# Nanobody replacements against an archaeal nuclease-like protein

The target is a Phage-Barnase-EndoU-ColicinE5/D-RelE like nuclease 2 domain-containing protein from the TACK group.

Target sequence: MPFVFETAAYDGKIIRLTETQWLHVVFFHPELEGEQKKMKEVLENPEIVVRGATEDTKICYKFYPSTPVASKYLAVVVKVLDREGFIVTSYFTEGVRRGEVLWRKTAS

Starting nanobody, numbered sequentially along the chain: QVQLVESGGGLVQAGGSLRLSCAASGSLSSVYGIGWYRQAPGKQRELVAAINRGGILMYADSVKGRFTLSRDNAKNTVYLQMNSLKPEDTAVYYCNVPDYEEYWGQGTQVTVSS

The structures and effects on binding described here come from a prediction model, so treat them as plausible estimates that nobody has measured.

## The binder around target Phe27, Phe28 and His29

The first mutant carries Ile51→Pro in CDR2, and predicted affinity falls sharply. Ile51 only grazes target Phe27 and Phe28, yet with proline the model cannot place the nanobody reliably. Proline lacks a backbone NH and may distort the strand that presents the neighbouring binder residues Ala50 and Asn52 to the target. The starting sequence remains the working design.

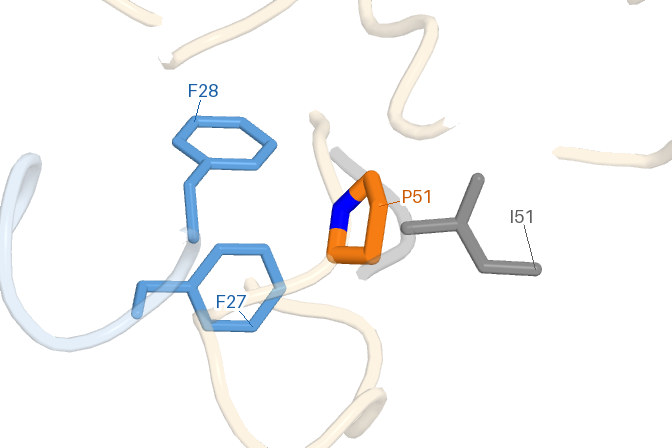
Ile51→Pro overlaid on the earlier pose near target Phe27 and Phe28, with the old side chain gray, the new one orange and target residues blue. Throughout, dashed lines are the polar contacts of just the one model drawn; the text goes by what most predictions agree on, which may be fewer bonds.

Combining Ile56→Ser in CDR2 with Pro98→Asp in CDR3 is predicted to strengthen binding greatly. Ser56 rests against target Phe27, as isoleucine does. Pro98 offers only a contact with target Phe28, whereas Asp98 keeps that contact and hydrogen-bonds to target His24, His29 and Thr89. Nearby, the backbone of binder Tyr100 gains a hydrogen bond to target Tyr91 and binder Glu101 reaches target Gly52, although binder Tyr37 loses its packing against target His24.

A carboxylate suits a cluster of histidine and threonine donors, which makes Asp98 the likelier cause, but this mutant cannot separate the two replacements. Both enter the working design.

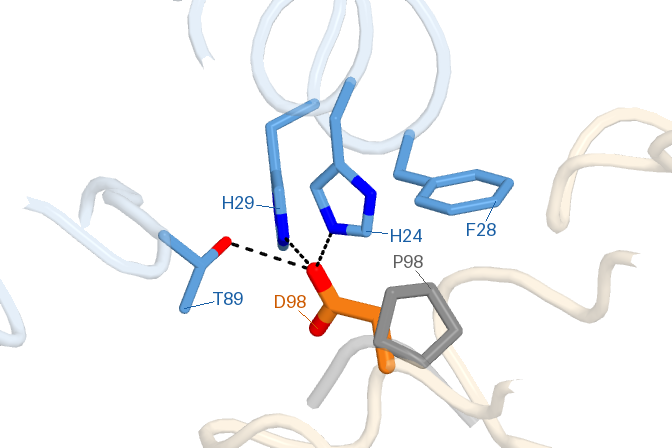
Pro98→Asp among target His24, Phe28, His29 and Thr89.

With Tyr32→Arg in CDR1 and Tyr100→Trp in CDR3, the mutant scores far below the working design. Arg32 still touches target His29, Trp100 keeps both the packing and the backbone hydrogen bond with target Tyr91, and binder Glu102 gains a hydrogen bond to target His24. These contacts do not explain the drop. Both tyrosines stay.

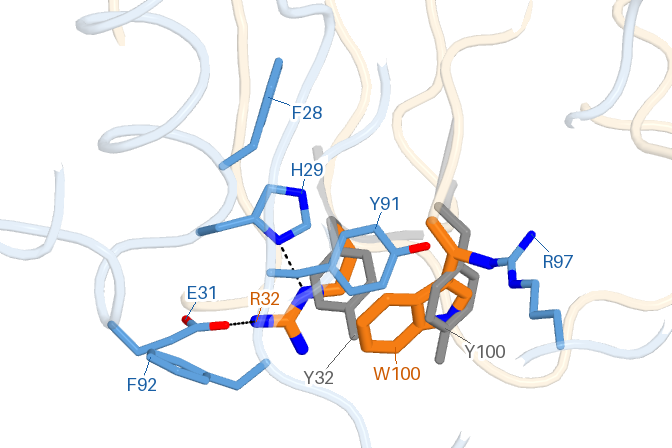
Tyr32→Arg and Tyr100→Trp near target His29, Glu31, Tyr91 and Arg97.

Gly35→Arg, at the end of CDR1, makes the nanobody much less likely to bind, by the model. The glycine lies just within reach of target Phe28, and the arginine version has no dependable placement. There is probably no room for a long, charged side chain so close to that ring, and Gly35 is kept.

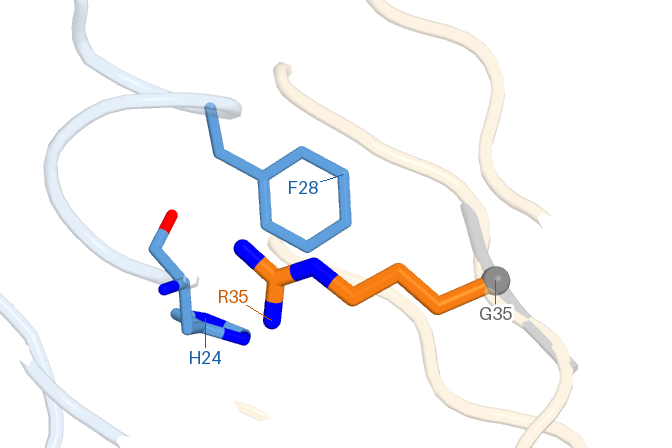
Gly35→Arg overlaid on the earlier pose beside target His24 and Phe28.

Next comes Tyr32→Arg with Asp98→Gln, and predicted affinity decreases steeply. Arg32 adds a hydrogen bond to target His29 and a salt bridge to target Glu31. Gln98, however, keeps only the Phe28 contact and loses the aspartate's hydrogen bonds. The nanobody shifts, breaking the bond from binder Tyr100 to target Tyr91 and the links from binder Glu101 to target Gly52 and the Ala53 backbone.

The longer, neutral glutamine may be unable to hold CDR3 in place, though Arg32 appears in an earlier poor mutant and could share the blame. The pair is discarded.

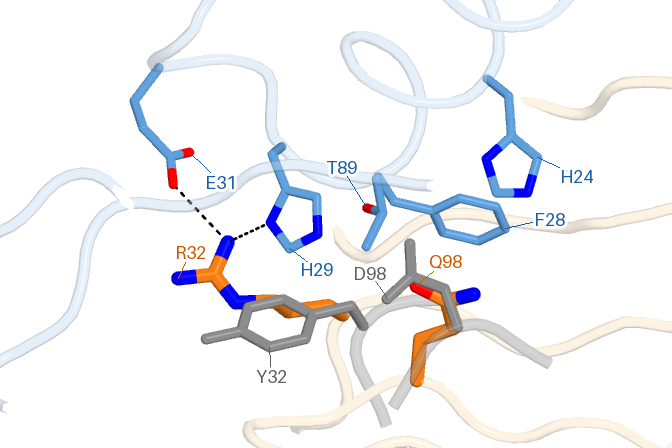
Asp98→Gln and Tyr32→Arg with target His24, Phe28, His29, Glu31 and Thr89.

Tyr32→His together with Asn52→Leu in CDR2 is predicted to weaken binding severely, and no trustworthy complex emerges. In the working design, Tyr32 leans on target His29, while Asn52 lies against target Phe27 and Phe28 and hydrogen-bonds to the Phe27 backbone. Leucine is similar in size to asparagine but cannot make that bond, which is one plausible cause. Neither replacement is retained.

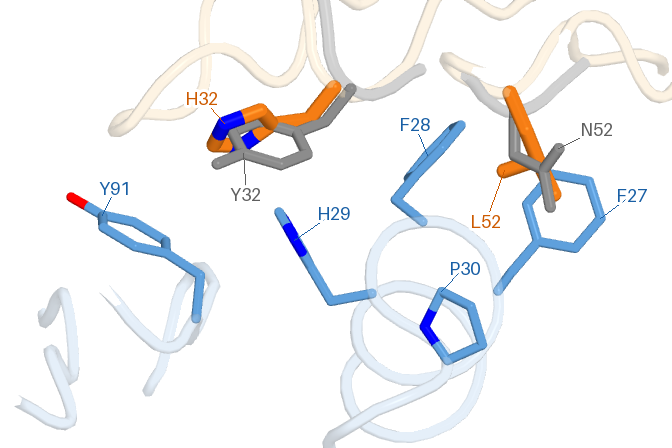
Asn52→Leu and Tyr32→His around target Phe27, Phe28, His29 and Tyr91.

## CDR3 and the residues facing the target helix

Predicted affinity falls a long way when Ser56→Leu is paired with Tyr100→Thr. The model no longer settles on a binding arrangement, so the old contacts, Ser56 with target Phe27 and Tyr100 with target Tyr91, are the only guide. Threonine could still make a backbone hydrogen bond but offers much less surface than an aromatic ring, and leucine may fit differently from serine. The working design is unchanged.

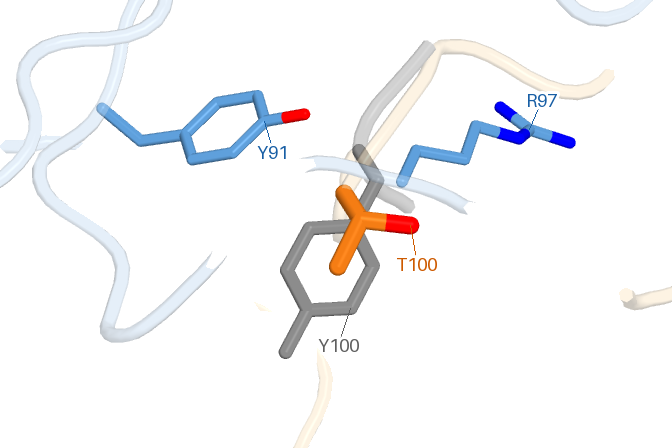
Tyr100→Thr next to target Tyr91 and Arg97.

The CDR3 double mutant Asp98→Ile and Glu101→Gly is far less likely to bind, by the model, which finds no convincing way to dock it. Isoleucine cannot reproduce the hydrogen bonds of Asp98. Glycine removes the side chain of Glu101, a residue that lies along target Gly52 and Ala53, hydrogen-bonds to the Ala53 backbone and forms a salt bridge with target Arg97. Either loss could be enough, and both acidic residues stay.

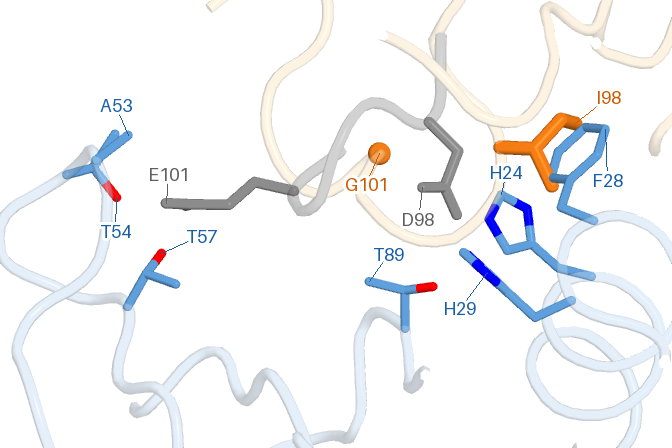
Asp98→Ile and Glu101→Gly overlaid on the earlier pose, with target His24, His29, Ala53 and Thr89.

A mutant with Gly33→Glu in CDR1 and Asn52→Tyr scores well below the working design, a large drop. Its position on the target is unresolved. Glutamate puts bulk and charge where Gly33 just brushes target Phe28, and tyrosine replaces the compact amide bonded to the target Phe27 backbone. Crowding or the loss of that bond could be responsible, and the mutant is dropped.

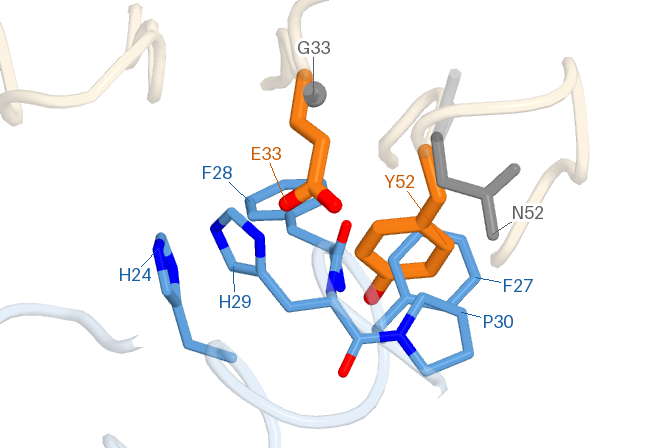
Asn52→Tyr and Gly33→Glu overlaid on the earlier pose near target Phe27, Phe28 and His29.

With Ile34→Val in CDR1 and Met58→Phe in CDR2, predicted affinity rises. Residue 34 has only marginal contact with target Phe28 in either form. Met58 touches target Phe27, while Phe58 spans both Phe27 and Leu23, which sit a turn apart on a helix. Binder Leu47 also meets target Leu23, binder Asp98 settles against target Thr89, and binder Glu102 against target His24.

A broad, rigid ring plausibly covers this hydrophobic patch better than methionine does, although Val34 may contribute indirectly. The working design takes both replacements.

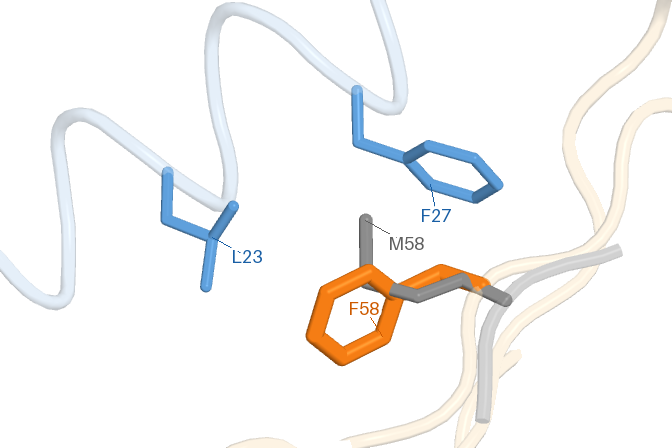
Met58→Phe beside target Leu23 and Phe27.

Asp98→Tyr plus Tyr100→Ile produces a large decrease in predicted affinity, with no credible docked structure. A tyrosine at 98 is uncharged and probably too big for the space among target His24, His29 and Thr89. Isoleucine at 100 also removes the ring that meets target Tyr91. Their separate effects are unknown, and neither is adopted.

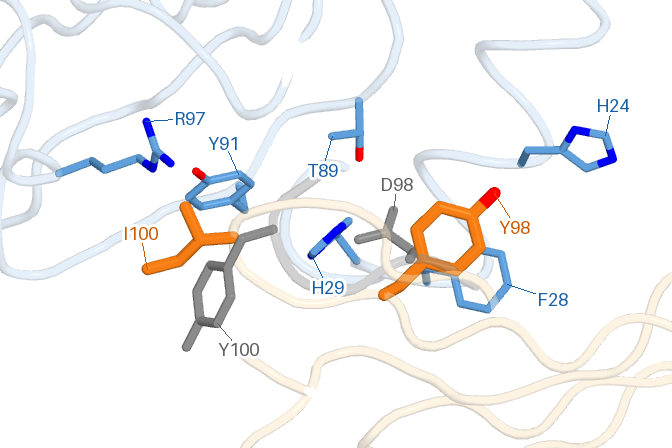
Asp98→Tyr and Tyr100→Ile with target His24, His29, Thr89 and Tyr91.

Putting Gly33→Tyr alongside Ala50→Ser in CDR2 is predicted to weaken binding drastically. Ala50 normally nestles against target Phe27 and Phe28, with Gly33 at the edge of Phe28, but the mutant's placement is too uncertain to read contacts from. Serine brings a hydroxyl into a nonpolar spot, and tyrosine may crowd it. As with glutamate, a side chain at 33 accompanies a poor result, though neither case isolates it. Gly33 and Ala50 remain.

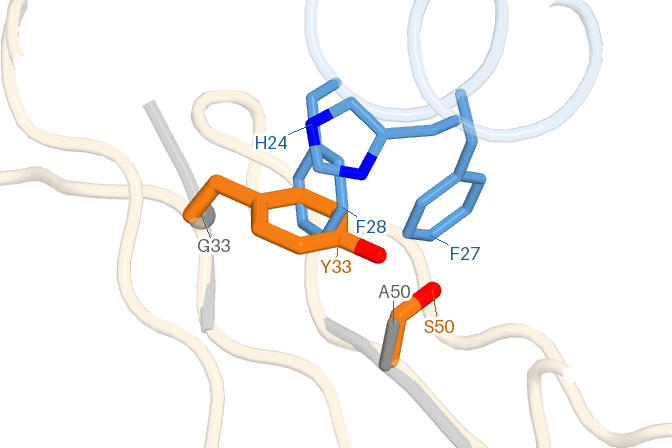
Ala50→Ser and Gly33→Tyr overlaid on the earlier pose by target His24, Phe27 and Phe28.

On its own, Asn96→Ser at the base of CDR3 scores below the working design. Asn96 lightly touches target His24 and Phe28, while the shorter serine makes no consistent contact. Binder Asp98 also loses its packing against target Thr89. Asparagine may help fill this space and support the loop, so it stays.

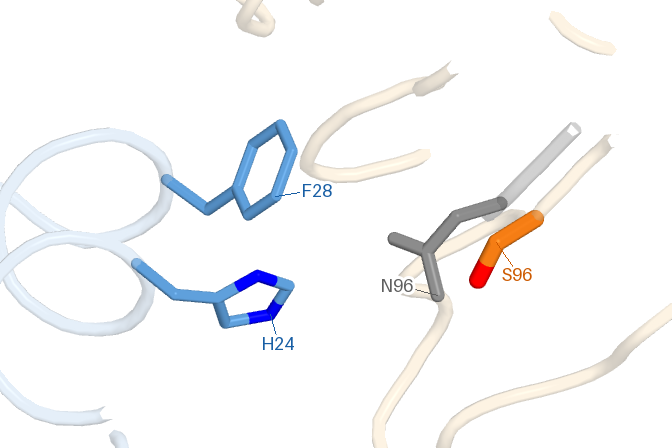
Asn96→Ser near target His24 and Phe28.

The single replacement Asp98→Ser makes the design less likely to bind, by the model. Serine keeps the contact with target Phe28 but none of the hydrogen bonds to His24, His29 and Thr89. Binder Glu102 trades its bond to target Gln21 for one to Thr89, and binder Tyr37 regains packing against target His24, while binder Leu47 and Phe58 come away from target Leu23.

This mutant shows that the aspartate matters in its own right, presumably because serine lacks its reach and charge. Asp98 is retained.

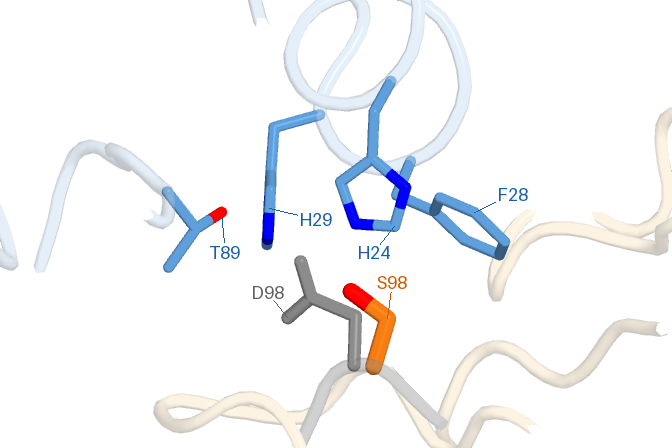
Asp98→Ser among target His24, Phe28, His29 and Thr89.

Predicted affinity is about the same after Val34→Phe and Ala50→Leu. Phe34 still only skims target Phe28, and Leu50 contacts target Phe27 and Phe28 just as alanine does. Binder Tyr103 picks up target Ala53, while binder Gln44, Leu47 and Glu102 lose touch with target Met1, Leu23 and His24, respectively. Position 50 evidently has room for a larger nonpolar residue, at least alongside Phe34, but the working design keeps Val34 and Ala50.

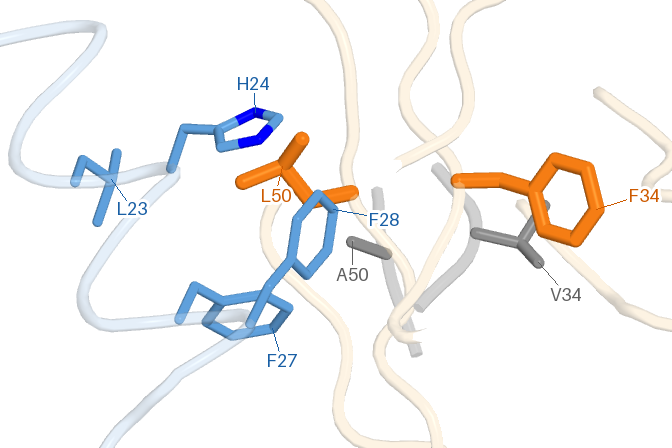
Ala50→Leu and Val34→Phe facing target Leu23, His24, Phe27 and Phe28.

## The rim of the interface

Tyr32→Asn scores about level with the working design. Asparagine maintains the contact with target His29, and binder Asp98 loses its packing against target Thr89 with little apparent cost. The aromatic ring at 32 therefore seems dispensable, although this does not show that arginine or histidine is harmless there. With no gain from the change, Tyr32 stays.

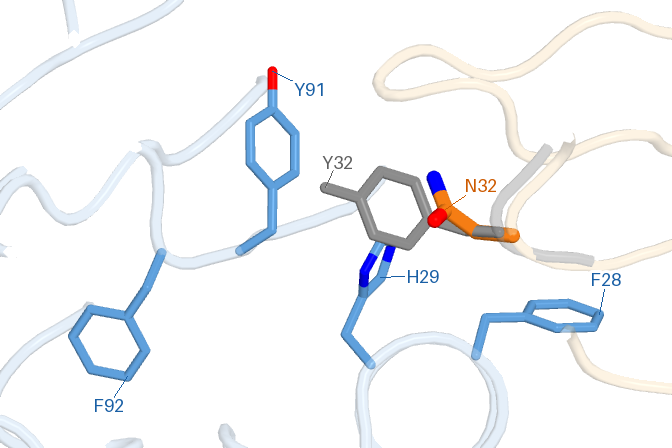
Tyr32→Asn near target Phe28, His29, Tyr91 and Phe92.

In CDR3, Glu102→Leu is predicted to strengthen binding. Glutamate hydrogen-bonds to target Gln21 and lies against target His24 and Val88. Leucine gives up the bond, keeps the other contacts and extends to target Thr89. The likely explanation is that a nonpolar side chain fits against the valine and threonine without the cost of partly burying a charge. Leu102 joins the working design.

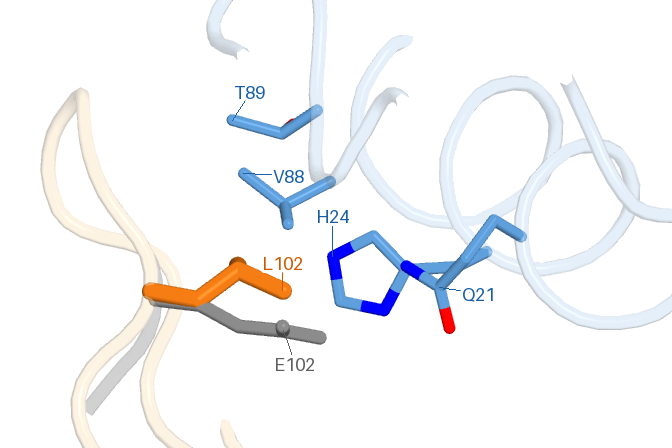
Glu102→Leu with target Gln21, His24, Val88 and Thr89.

When Ser56→Phe is combined with Glu101→Ile, predicted affinity falls heavily. Despite its size, Phe56 makes less contact with target Phe27 than serine does. Ile101 still touches target Ala53 but loses the hydrogen bond to its backbone, the salt bridge to target Arg97 and the contacts with target Gly52 and Ile59. This site probably needs a carboxylate, though Phe56 may add to the damage. Both replacements are rejected.

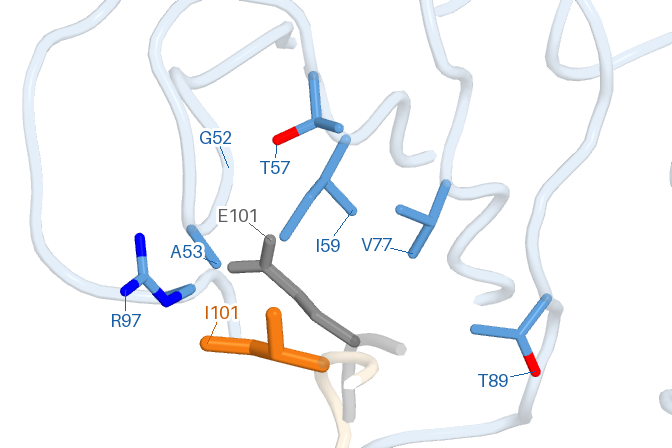
Glu101→Ile near target Gly52, Ala53, Ile59 and Arg97.

Ser56→Asn leaves predicted affinity essentially unchanged. Asparagine sits against target Phe27 much as serine does, suggesting that either small polar residue suits this spot. The working design keeps Ser56.

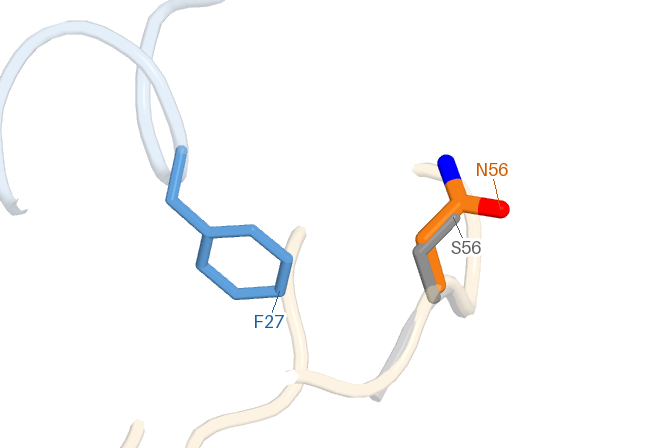
Ser56→Asn beside target Phe27.

## What the predictions favor against this target

The best design carries Ile34→Val, Ile56→Ser, Met58→Phe, Pro98→Asp and Glu102→Leu. It scores far above the starting nanobody, and the model is confident of its interface.

Final sequence: QVQLVESGGGLVQAGGSLRLSCAASGSLSSVYGVGWYRQAPGKQRELVAAINRGGSLFYADSVKGRFTLSRDNAKNTVYLQMNSLKPEDTAVYYCNVDDYELYWGQGTQVTVSS

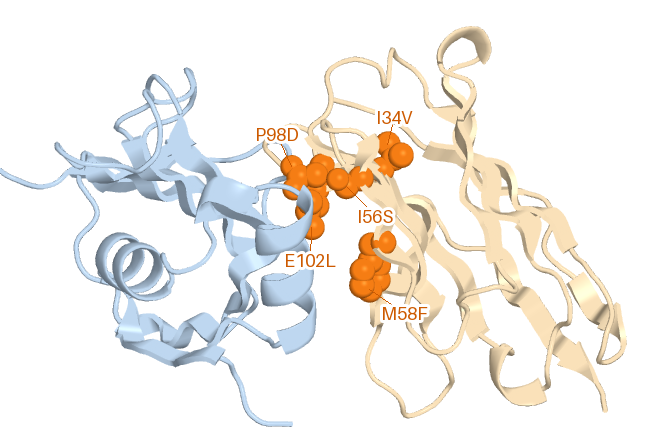
The whole final complex, with the target pale blue, the binder pale orange and the side chains that differ from the start as orange spheres.

The predictions favor a short acidic side chain at binder position 98, where aspartate hydrogen-bonds to target His24, His29 and Thr89. Elsewhere in CDR3, they favor asparagine over serine at 96, tyrosine at 100 against target Tyr91, glutamate at 101 toward target Ala53 and Arg97, and leucine at 102 against target Val88 and Thr89. The evidence for positions 100 and 101 comes only from double mutants. The neighbouring glutamates at 101 and 102 offer a useful contrast: the one worth keeping appears to be the one with a positively charged partner.

Over target Leu23, Phe27 and Phe28, the modelled interface relies on nonpolar cover from binder Leu47, Ala50 and Phe58, with binder Asn52 bonded to the Phe27 backbone. In the framework, Tyr37 hydrogen-bonds to target His24 and the Arg45 backbone to target Thr20, though neither is varied here. There is some freedom at binder position 32 (tyrosine or asparagine), at 56 (serine or asparagine) and probably at 34.

The predictions argue most directly against proline at binder position 51, arginine at 35 and giving up Asp98. With less certainty, because those replacements come in pairs, they also discourage large side chains at 33, arginine at 32, serine at 50, leucine or tyrosine at 52, and leucine or phenylalanine at 56.